User: The target is a minor tail protein from Caudoviricetes, the tailed phages, or possibly one domain of it.

Target sequence: MSLEEVENTRMIRTEHGWIPEPELDPAWPDLVKLRWNAALIRDETGLSVTVHEANYSIGGVQQTGWYSVRLRYGMTSSVSVAHSYDSAWTYLNGIRAGAQAVQNQ

The starting binder is an antibody Fv: VH: EVQLVESGGGLIQPGGSLRLSCAASGLFLDDYEMHWVRQAPGKGLEWVSVLYDSGKTYYADSVKGRFTISRNNSKNTLYLQMNSLRAEDTAIYYCARDMGLGLDSWGQGTLVTVSS VL: DIQMTQSPSSVSASVGDRVTITCRASQGISNYLAWYQQKPGKAPQLLIYAASRLKSGVPPRFSGSGSGTDFTLTITSLQPEDFASYYCQQVNYGGPKTFGGGTKVEIK

Predicted complex (target, then binder):
């Protein structure tokens, strides 16, 4: 791996330190890629985070490519607004970072 | 902590019907893909069925037309309705949660014995 | 359906040995492969996901490799608690999630 490739690689926090973000198959549907990130967060933090297709309509027509992130805690939950793929990915990483910050207190 | 508890197994004659239940705690079933996996005595694991959070279902060829996977979200319980049972359906039946890349939570299993 | 061919069906080994288990998919599955350990009388447990990623809490003597059609699970120094059956599973999205036939690891 070249120095430039290392500098451009996204990193995630694990119990074993920082590692490169896992390579995702570009052919995976966007929802599958988001659910993979959510699965990592669950494994690392124990949080009950999931990703779903969002209800998002323009002119009464359901739009594809919009996602919501659900976080469950006991019997309650929060559900995000509808996100694009990139926004949902960033939102998930924010949840990871927040959970890791609490765990390090 | 996630817990999955199967029940409803027992002894049944060929041609009979049985409904298995999987009660979930620590998770909501409509958040995940849920599976049934079986294991005949002394044999390997055999995937049986999946229910996606969307409601889509898939079945192994060996059970298509005879088995139906479903859930009741208000009871947080997964079901496997098994009809026209055969001796080769004898197995321990597990329910399992799929977190997208593998079955990371499993129940203890419930034994189904199909015998005269 | 994607067929998963797992070998060997059994292996007898000593503590400290290196054990290698292979799994072949009948068509390409990228890295959509999981490995499970099942001890006698117990439900299976997820060891490895995405072909090479260790589930949290799995000892580092376990490793997975491969992509496409050919996959390997390796135990680098077999311990007594590793006596178990091991299964691969293809977990490709949107269809059946077939298992390999399993490998029984027996401690001499």
């Amino acid at each position: 791996m070249s120095l430039e490739e290392v500098e451009n690689t996204r990193m995630i926090r694990t119990e074993h330190g920082w590692i490169p973000e896992p390579e995702l198959d570009p052919a995976w549907p966007d929802l599958v890629k988001l659910r993979w990130n959510a699965a990592l967060i669950r494994d690392e933090t124990g949080l009950s985070v999931t990703v779903h297709e969002a209800n998002y309509s323009i002119g009464g027509v359901q739009q594809t490519g919009w996602y919501s992130v659900r976080l469950r805690y006991g019997m309650t939950s929060s559900v995000s607004v509808a996100h694009s793929y990139d926004s949902a990915w960033t939102y998930l990483n924010g949840i990871r970072a927040g959970a890791q910050a609490v765990q390090n207190q | 902590e996630v817990q999955l508890v199967e029940s409803g197994g027992g002894l049944i004659q060929p041609g009979g019907s049985l409904r298995l239940s999987c009660a979930a705690s620590g998770l909501f079933l409509d958040d995940y893909e849920m599976h049934w996996v079986r294991q005949a005595p002394g044999k390997g694991l055999e995937w049986v069925s999946v229910l996606y959070d969307s409601g889509k279902t898939y079945y192994a060829d060996s059970v298509k037309g005879r088995f139906t996977i479903s859930r009741n979200n208000s009871k947080n319980t997964l079901y496997l309705q098994m009809n026209s049972l055969r001796a080769e359906d004898t197995a321990i039946y597990y329910c399992a949660r799929d977190m997208g890349l593998g079955l990371d939570s499993w129940g203890q299993g419930t034994l189904v014995t199909v015998s005269s | 359906d994607i067929q998963m061919t797992q070998s060997p069906s059994s292996v007898s080994a000593s503590v400290g040995d290196r054990v290698t288990i292979t799994c072949r998919a009948s068509q390409g599955i990228s890295n959509y492969l999981a490995w499970y350990q099942q001890k006698p009388g117990k439900a299976p447990q997820l060891l490895i996901y995405a072909a090479s990623r260790l589930k949290s809490g799995v000892p580092p003597r376990f490793s997975g490799s491969g992509s496409g059609t050919d996959f390997t699970l390796t135990i680098t120094s077999l311990q007594p608690e590793d006596f178990a059956s091991y299964y691969c599973q293809q977990v490709n999205y949107g269809g059946p999630k077939t298992f390999g036939g399993g490998t029984k690891v027996e401690i001499k």

Where is the site?

Expert: It spans a helical stretch of the target including Trp36 and Arg42, strands bearing His52, Arg70 and Arg72, and a loop with Asp25 and Trp28. Numbering is sequential along each chain, not by an antibody scheme. All structures and binding effects here come from computation, not measurement.

User: The first candidate combines heavy-chain D30E and light-chain N31S. What happens?

Expert: Asp30 forms a salt bridge with target Arg72, and Asn31 grazes target Trp28. The modelled interface improves, making this the current lead. Glu30 keeps the bridge, Ser31 gains a backbone hydrogen bond to target Asp25, and light-chain Tyr49 settles against target Trp36. Either substitution could be responsible.

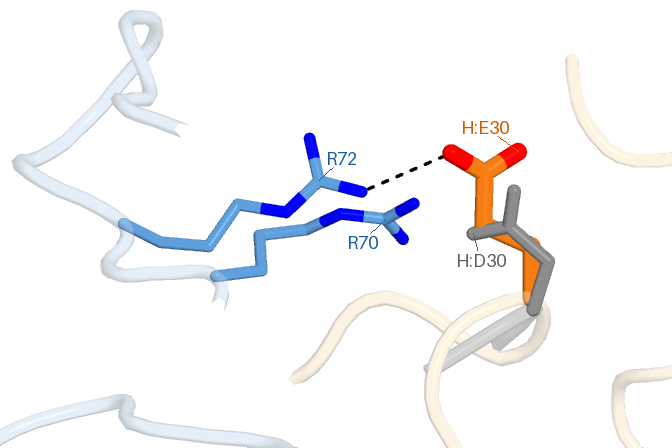
Heavy-chain D30E near target Arg70 and Arg72, with the old side chain gray, the new one orange and target residues blue. Dashes in these pictures mark polar contacts in a single prediction; a bond that most other predictions lack is treated as absent in the text.

User: What about heavy-chain Y32Q?

Expert: Tyr32, in CDR-H1, rests against target Arg42 and Thr50. The substitution is predicted to be harmful. Gln32 cannot be placed reliably, so lost ring packing is only a possible explanation.

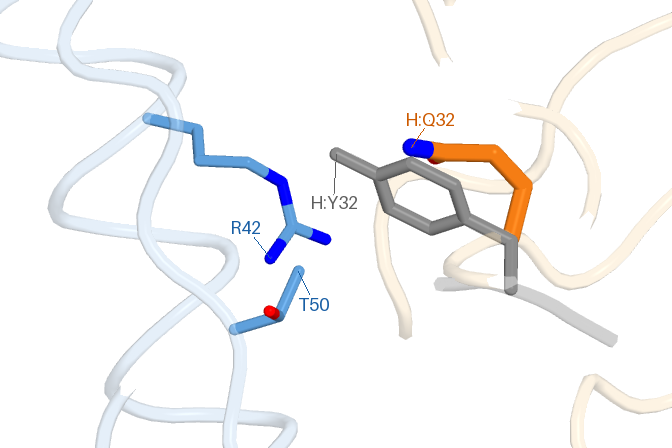
Heavy-chain Y32Q near target Arg42 and Thr50.

User: And heavy-chain F28W?

Expert: Phe28 lies against target Arg72. Predicted binding is essentially unchanged, so the current lead stays. Tryptophan makes the same contact, apparently gaining nothing from its larger ring.

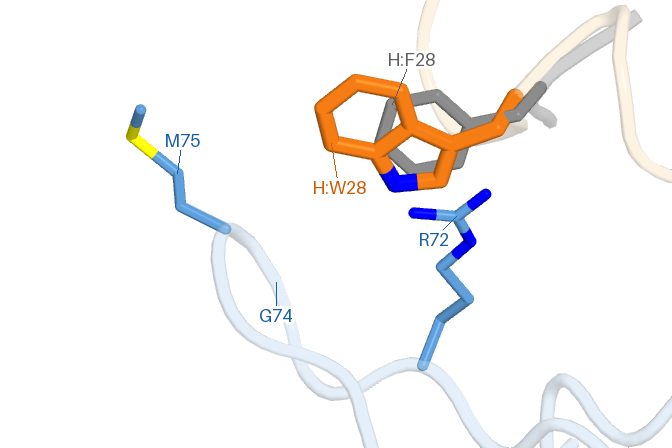
Heavy-chain F28W near target Arg72, Gly74 and Met75.

User: How does light-chain Y32L fare?

Expert: This CDR-L1 tyrosine leans on target Trp28. The modelled interaction gets stronger, and the candidate becomes the current lead. Leu32 still touches Trp28, and light-chain Ser31 now hydrogen-bonds to it, although heavy-chain Tyr32 loses target Arg42. The smaller hydrophobic side chain may let the loop fit better.

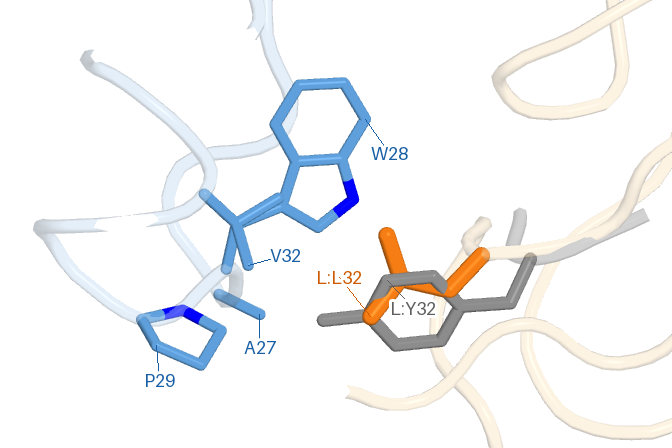
Light-chain Y32L near target Trp28, Pro29 and Val32.

User: What does heavy-chain D53Y do?

Expert: Asp53, in CDR-H2, forms a salt bridge with target Arg35 and both hydrogen-bonds to and packs against target His52. The modelled interface deteriorates. Tyr53 retains only the packing, which probably cannot replace the charge pairing.

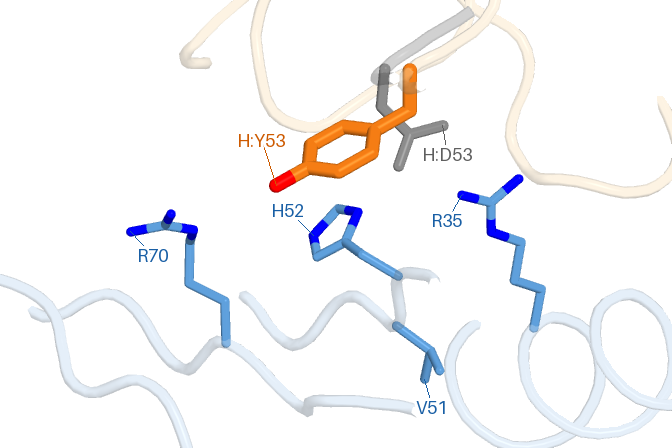
Heavy-chain D53Y near target Arg35 and His52.

User: Next is heavy-chain L101V.

Expert: Leu101, in CDR-H3, nestles against target Trp28, Val32 and Trp36. The substitution is predicted to be harmless, but is not adopted. Valine reaches only Trp28, suggesting that the other contacts are dispensable.

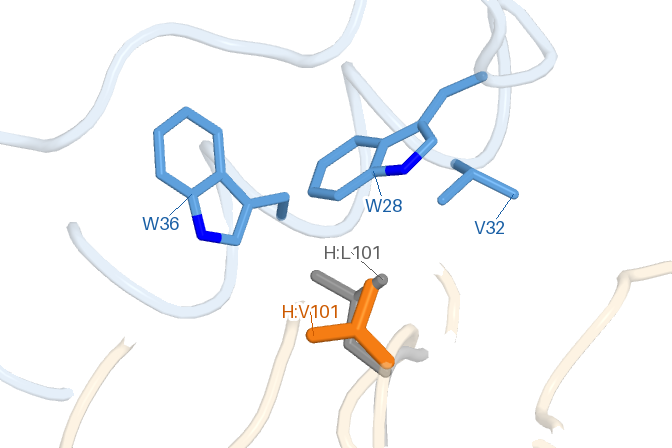
Heavy-chain L101V near target Trp28, Val32 and Trp36.

User: And light-chain Y49F?

Expert: This framework tyrosine brushes target Trp36 and Leu40. The modelled interaction holds steady, as does the current lead. Phe49 sits against Trp36, so the hydroxyl seems unnecessary.

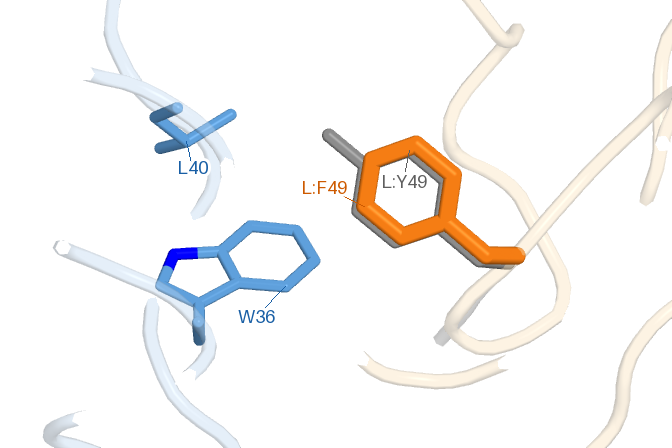
Light-chain Y49F near target Trp36 and Leu40.

User: What about heavy-chain D53S with light-chain S31K?

Expert: Asp53 engages target Arg35 and His52, while Ser31 hydrogen-bonds to target Asp25 and Trp28. Predicted binding is reduced. Ser53 keeps just a hydrogen bond to Arg35, and Lys31 merely skims target Glu23 and Trp28. Either loss could outweigh a new salt bridge between light-chain Arg53 and target Glu44.

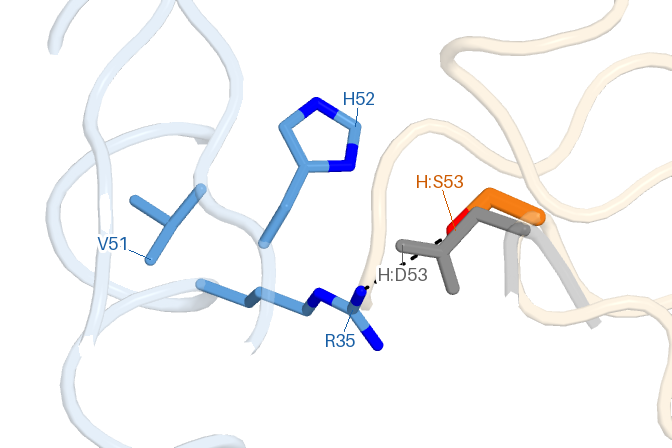
Heavy-chain D53S near target Arg35 and His52.

User: And heavy-chain E30S with light-chain Y93F?

Expert: Glu30 pairs with target Arg72, and Tyr93, in CDR-L3, covers target Leu31 and Val32. The modelled interaction gets weaker. Ser30 loses the salt bridge, Phe93 contacts target Pro29 and Val32, and light-chain Ser31 loses its hydrogen bonds. The missing charge is a plausible cause, but is not isolated.

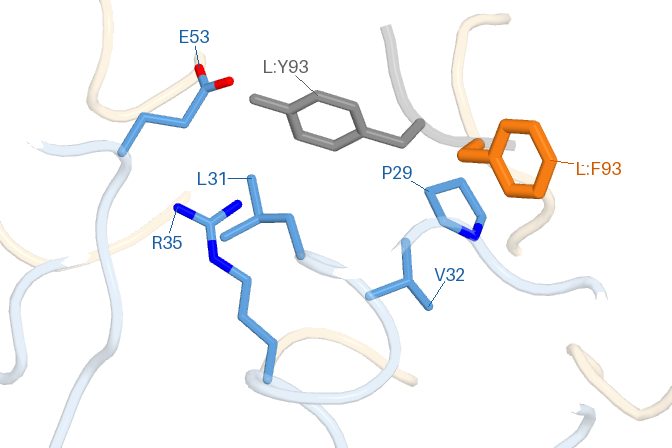
Light-chain Y93F near target Pro29, Leu31 and Val32.

User: How about heavy-chain D31H with light-chain S56R?

Expert: Asp31 bridges target Arg70 and Arg72 and touches Thr50, while Ser56 hardly reaches target Asp43. The modelled interface deteriorates sharply. The binder shifts, and neither new residue holds a stable contact. Removing an acid from between arginines seems the likelier cause, though Arg56 may contribute.

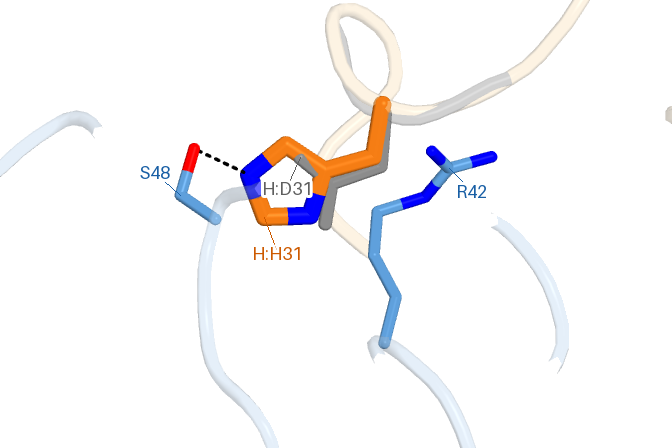
Heavy-chain D31H near target Arg42 and Ser48, with the earlier binder overlaid on this candidate's pose.

User: What does heavy-chain F28Y do?

Expert: Phe28 still rests on target Arg72. Predicted binding stays about level, so the current lead remains. Tyr28 keeps that contact and hydrogen-bonds to the backbone of target Gly74, perhaps gaining little because the bond replaces one with water.

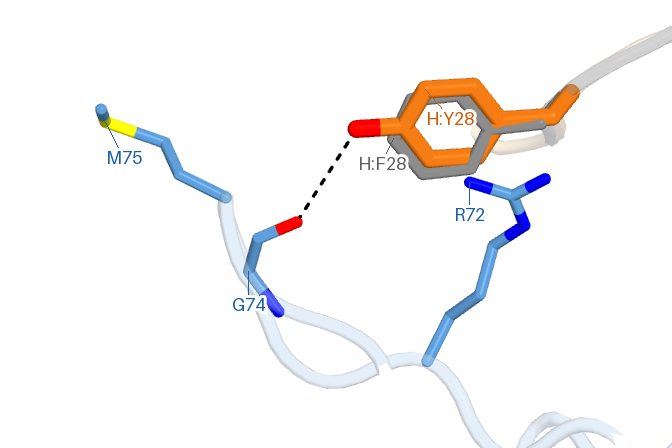
Heavy-chain F28Y near target Arg72, Gly74 and Met75.

User: Now heavy-chain D53N with light-chain A50I?

Expert: Asp53 holds target Arg35 and His52, and Ala50, in CDR-L2, touches target Trp28. The pair is predicted to be very harmful. Asn53 hydrogen-bonds to both partners but lacks the charge. Ile50 reaches target Trp28 and Trp36, while heavy-chain Leu101 loses Trp28 and light-chain Ser31 loses target Asp25. Lost charge and crowding may both matter.

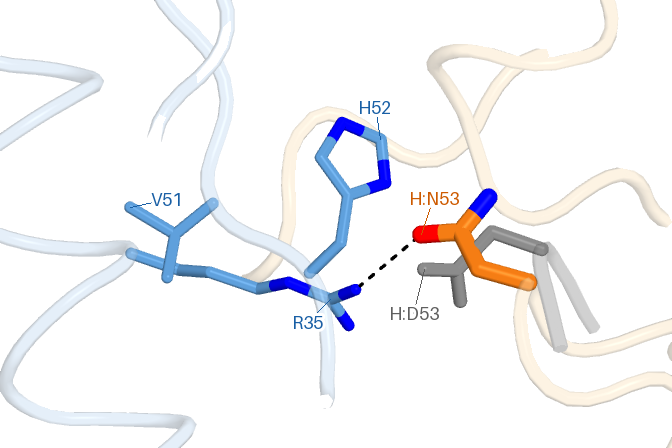
Heavy-chain D53N near target Arg35 and His52.

User: And heavy-chain E33Q with heavy-chain L101I?

Expert: Glu33 forms a salt bridge with target Arg35, and Leu101 contacts target Trp28, Val32 and Trp36. Here the modelled interaction weakens. Gln33 only grazes Arg35, while Ile101 lies against target Trp36 and Ala39. Since valine is tolerated at 101, the lost bridge is the stronger suspect, without proof.

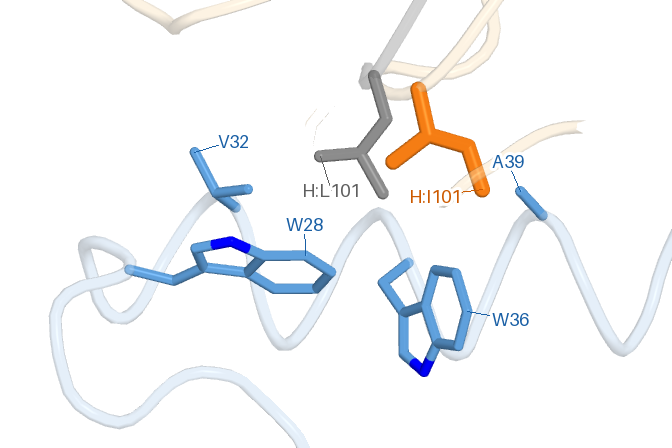
Heavy-chain L101I near target Trp28, Val32, Trp36 and Ala39.

User: What about light-chain S31F?

Expert: Ser31 hydrogen-bonds to target Asp25 and Trp28. With this substitution, predicted binding is reduced. Phe31 packs against Trp28 without those bonds, and heavy-chain Leu101 and light-chain Ala50 lose contact with that tryptophan. A small polar residue probably suits this spot better.

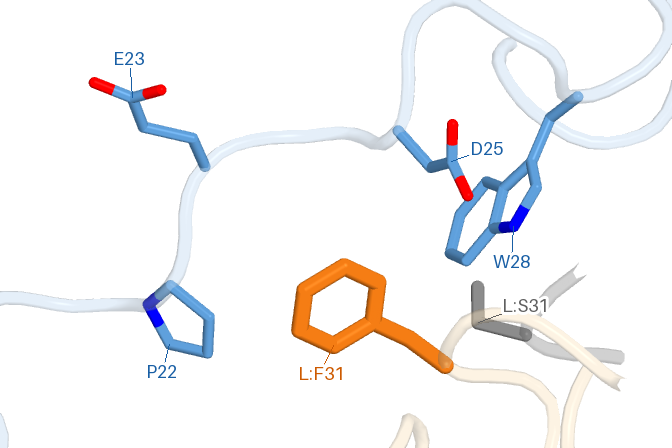
Light-chain S31F near target Asp25 and Trp28.

User: And heavy-chain F28Y with light-chain R53M?

Expert: Phe28 lies on target Arg72, and Arg53, in CDR-L2, on target Leu40. Predicted binding is improved, and this becomes the current lead. Tyr28 again adds its bond to target Gly74, while Met53 contacts target Pro22 and Trp36. Because F28Y alone makes little difference, the gain probably comes from methionine suiting that nonpolar patch, although the substitutions could cooperate.

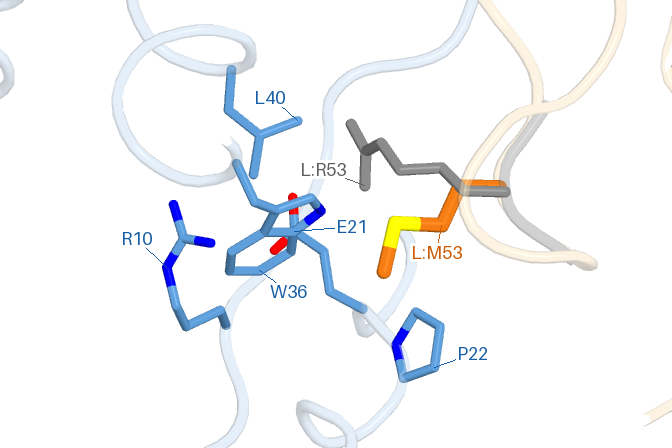
Light-chain R53M near target Pro22, Trp36 and Leu40.

User: What happens with light-chain S30K and light-chain L32D?

Expert: Ser30 skims target Asp25, Ala27 and Trp28, and Leu32 rests on Trp28. The modelled interaction gets much weaker. Lys30 packs against those same residues and Asp32 touches and hydrogen-bonds to Trp28, but light-chain Ser31 loses its bond there, and light-chain Tyr49 and Met53 lose target Trp36. Placing charge against a hydrophobic surface may be costly, though neither substitution is isolated.

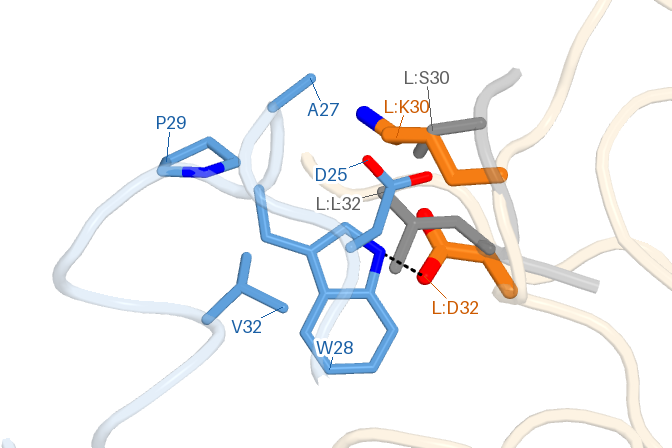
Light-chain S30K and L32D near target Asp25, Ala27 and Trp28.

User: And heavy-chain Y28P with light-chain Y93R?

Expert: Tyr28 contacts target Arg72 and Gly74, and Tyr93 covers target Leu31 and Val32. Predicted binding is greatly reduced. Pro28 keeps Arg72 but loses the hydrogen bond, and Arg93 scarcely touches target Pro29. Lost hydrophobic cover, a loop constrained by proline, or both could explain it.

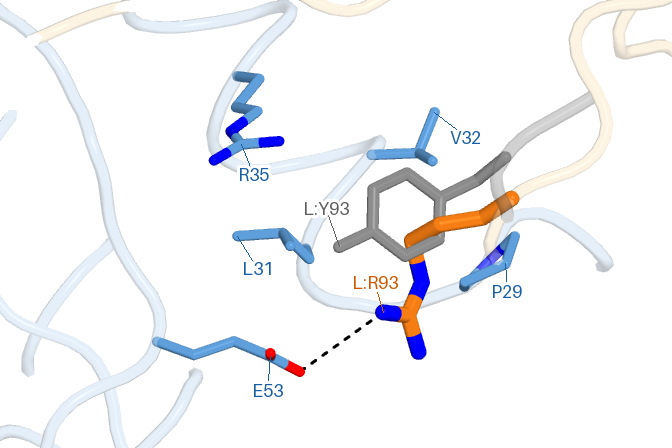
Light-chain Y93R near target Pro29, Leu31 and Val32.

User: Which design is best overall?

Expert: The current lead, carrying heavy-chain F28Y and D30E with light-chain N31S, Y32L and R53M. Its predicted binding is greatly improved over the start, with moderate confidence in the modelled interface.

Final sequence: VH: EVQLVESGGGLIQPGGSLRLSCAASGLYLEDYEMHWVRQAPGKGLEWVSVLYDSGKTYYADSVKGRFTISRNNSKNTLYLQMNSLRAEDTAIYYCARDMGLGLDSWGQGTLVTVSS VL: DIQMTQSPSSVSASVGDRVTITCRASQGISSLLAWYQQKPGKAPQLLIYAASMLKSGVPPRFSGSGSGTDFTLTITSLQPEDFASYYCQQVNYGGPKTFGGGTKVEIK

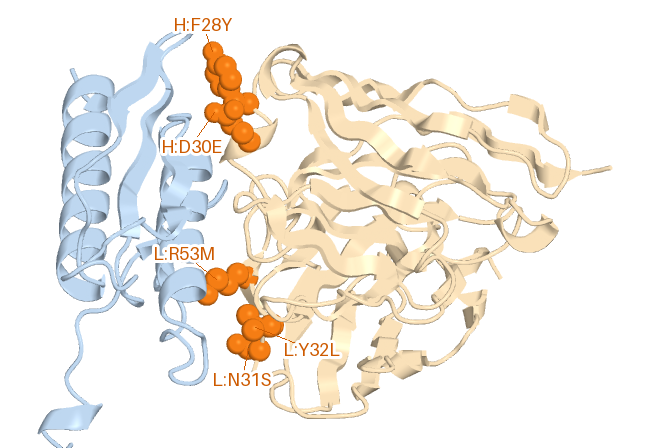
The whole final complex, with the target pale blue, the binder pale orange and side chains that differ from the start as orange spheres.

User: What does this target want from a binder?

Expert: The predictions favor heavy-chain acids facing the target's arginines: Glu30 at Arg72, Asp31 at Arg70 and Arg72, and Glu33 and Asp53 at Arg35. Every candidate removing one of these charges fares worse, though only position 53 is tested alone. Heavy-chain Tyr32 is preferred over glutamine, and each aromatic tried at heavy-chain 28 serves.

Around the target's Trp28 and Trp36, they favor hydrophobic residues: light-chain Leu32, probably Met53, and tyrosine or phenylalanine at 49, with leucine or valine at heavy-chain 101. Light-chain 31 suits a small hydrogen-bonding serine, while light-chain Tyr93 covers target Leu31 and Val32.

They argue against losing the acids or adding bulk at light-chain 31. Less certainly, since the evidence comes from paired substitutions, they disfavor bulk at light-chain 50, charge at light-chain 32 or 93, and proline at heavy-chain 28.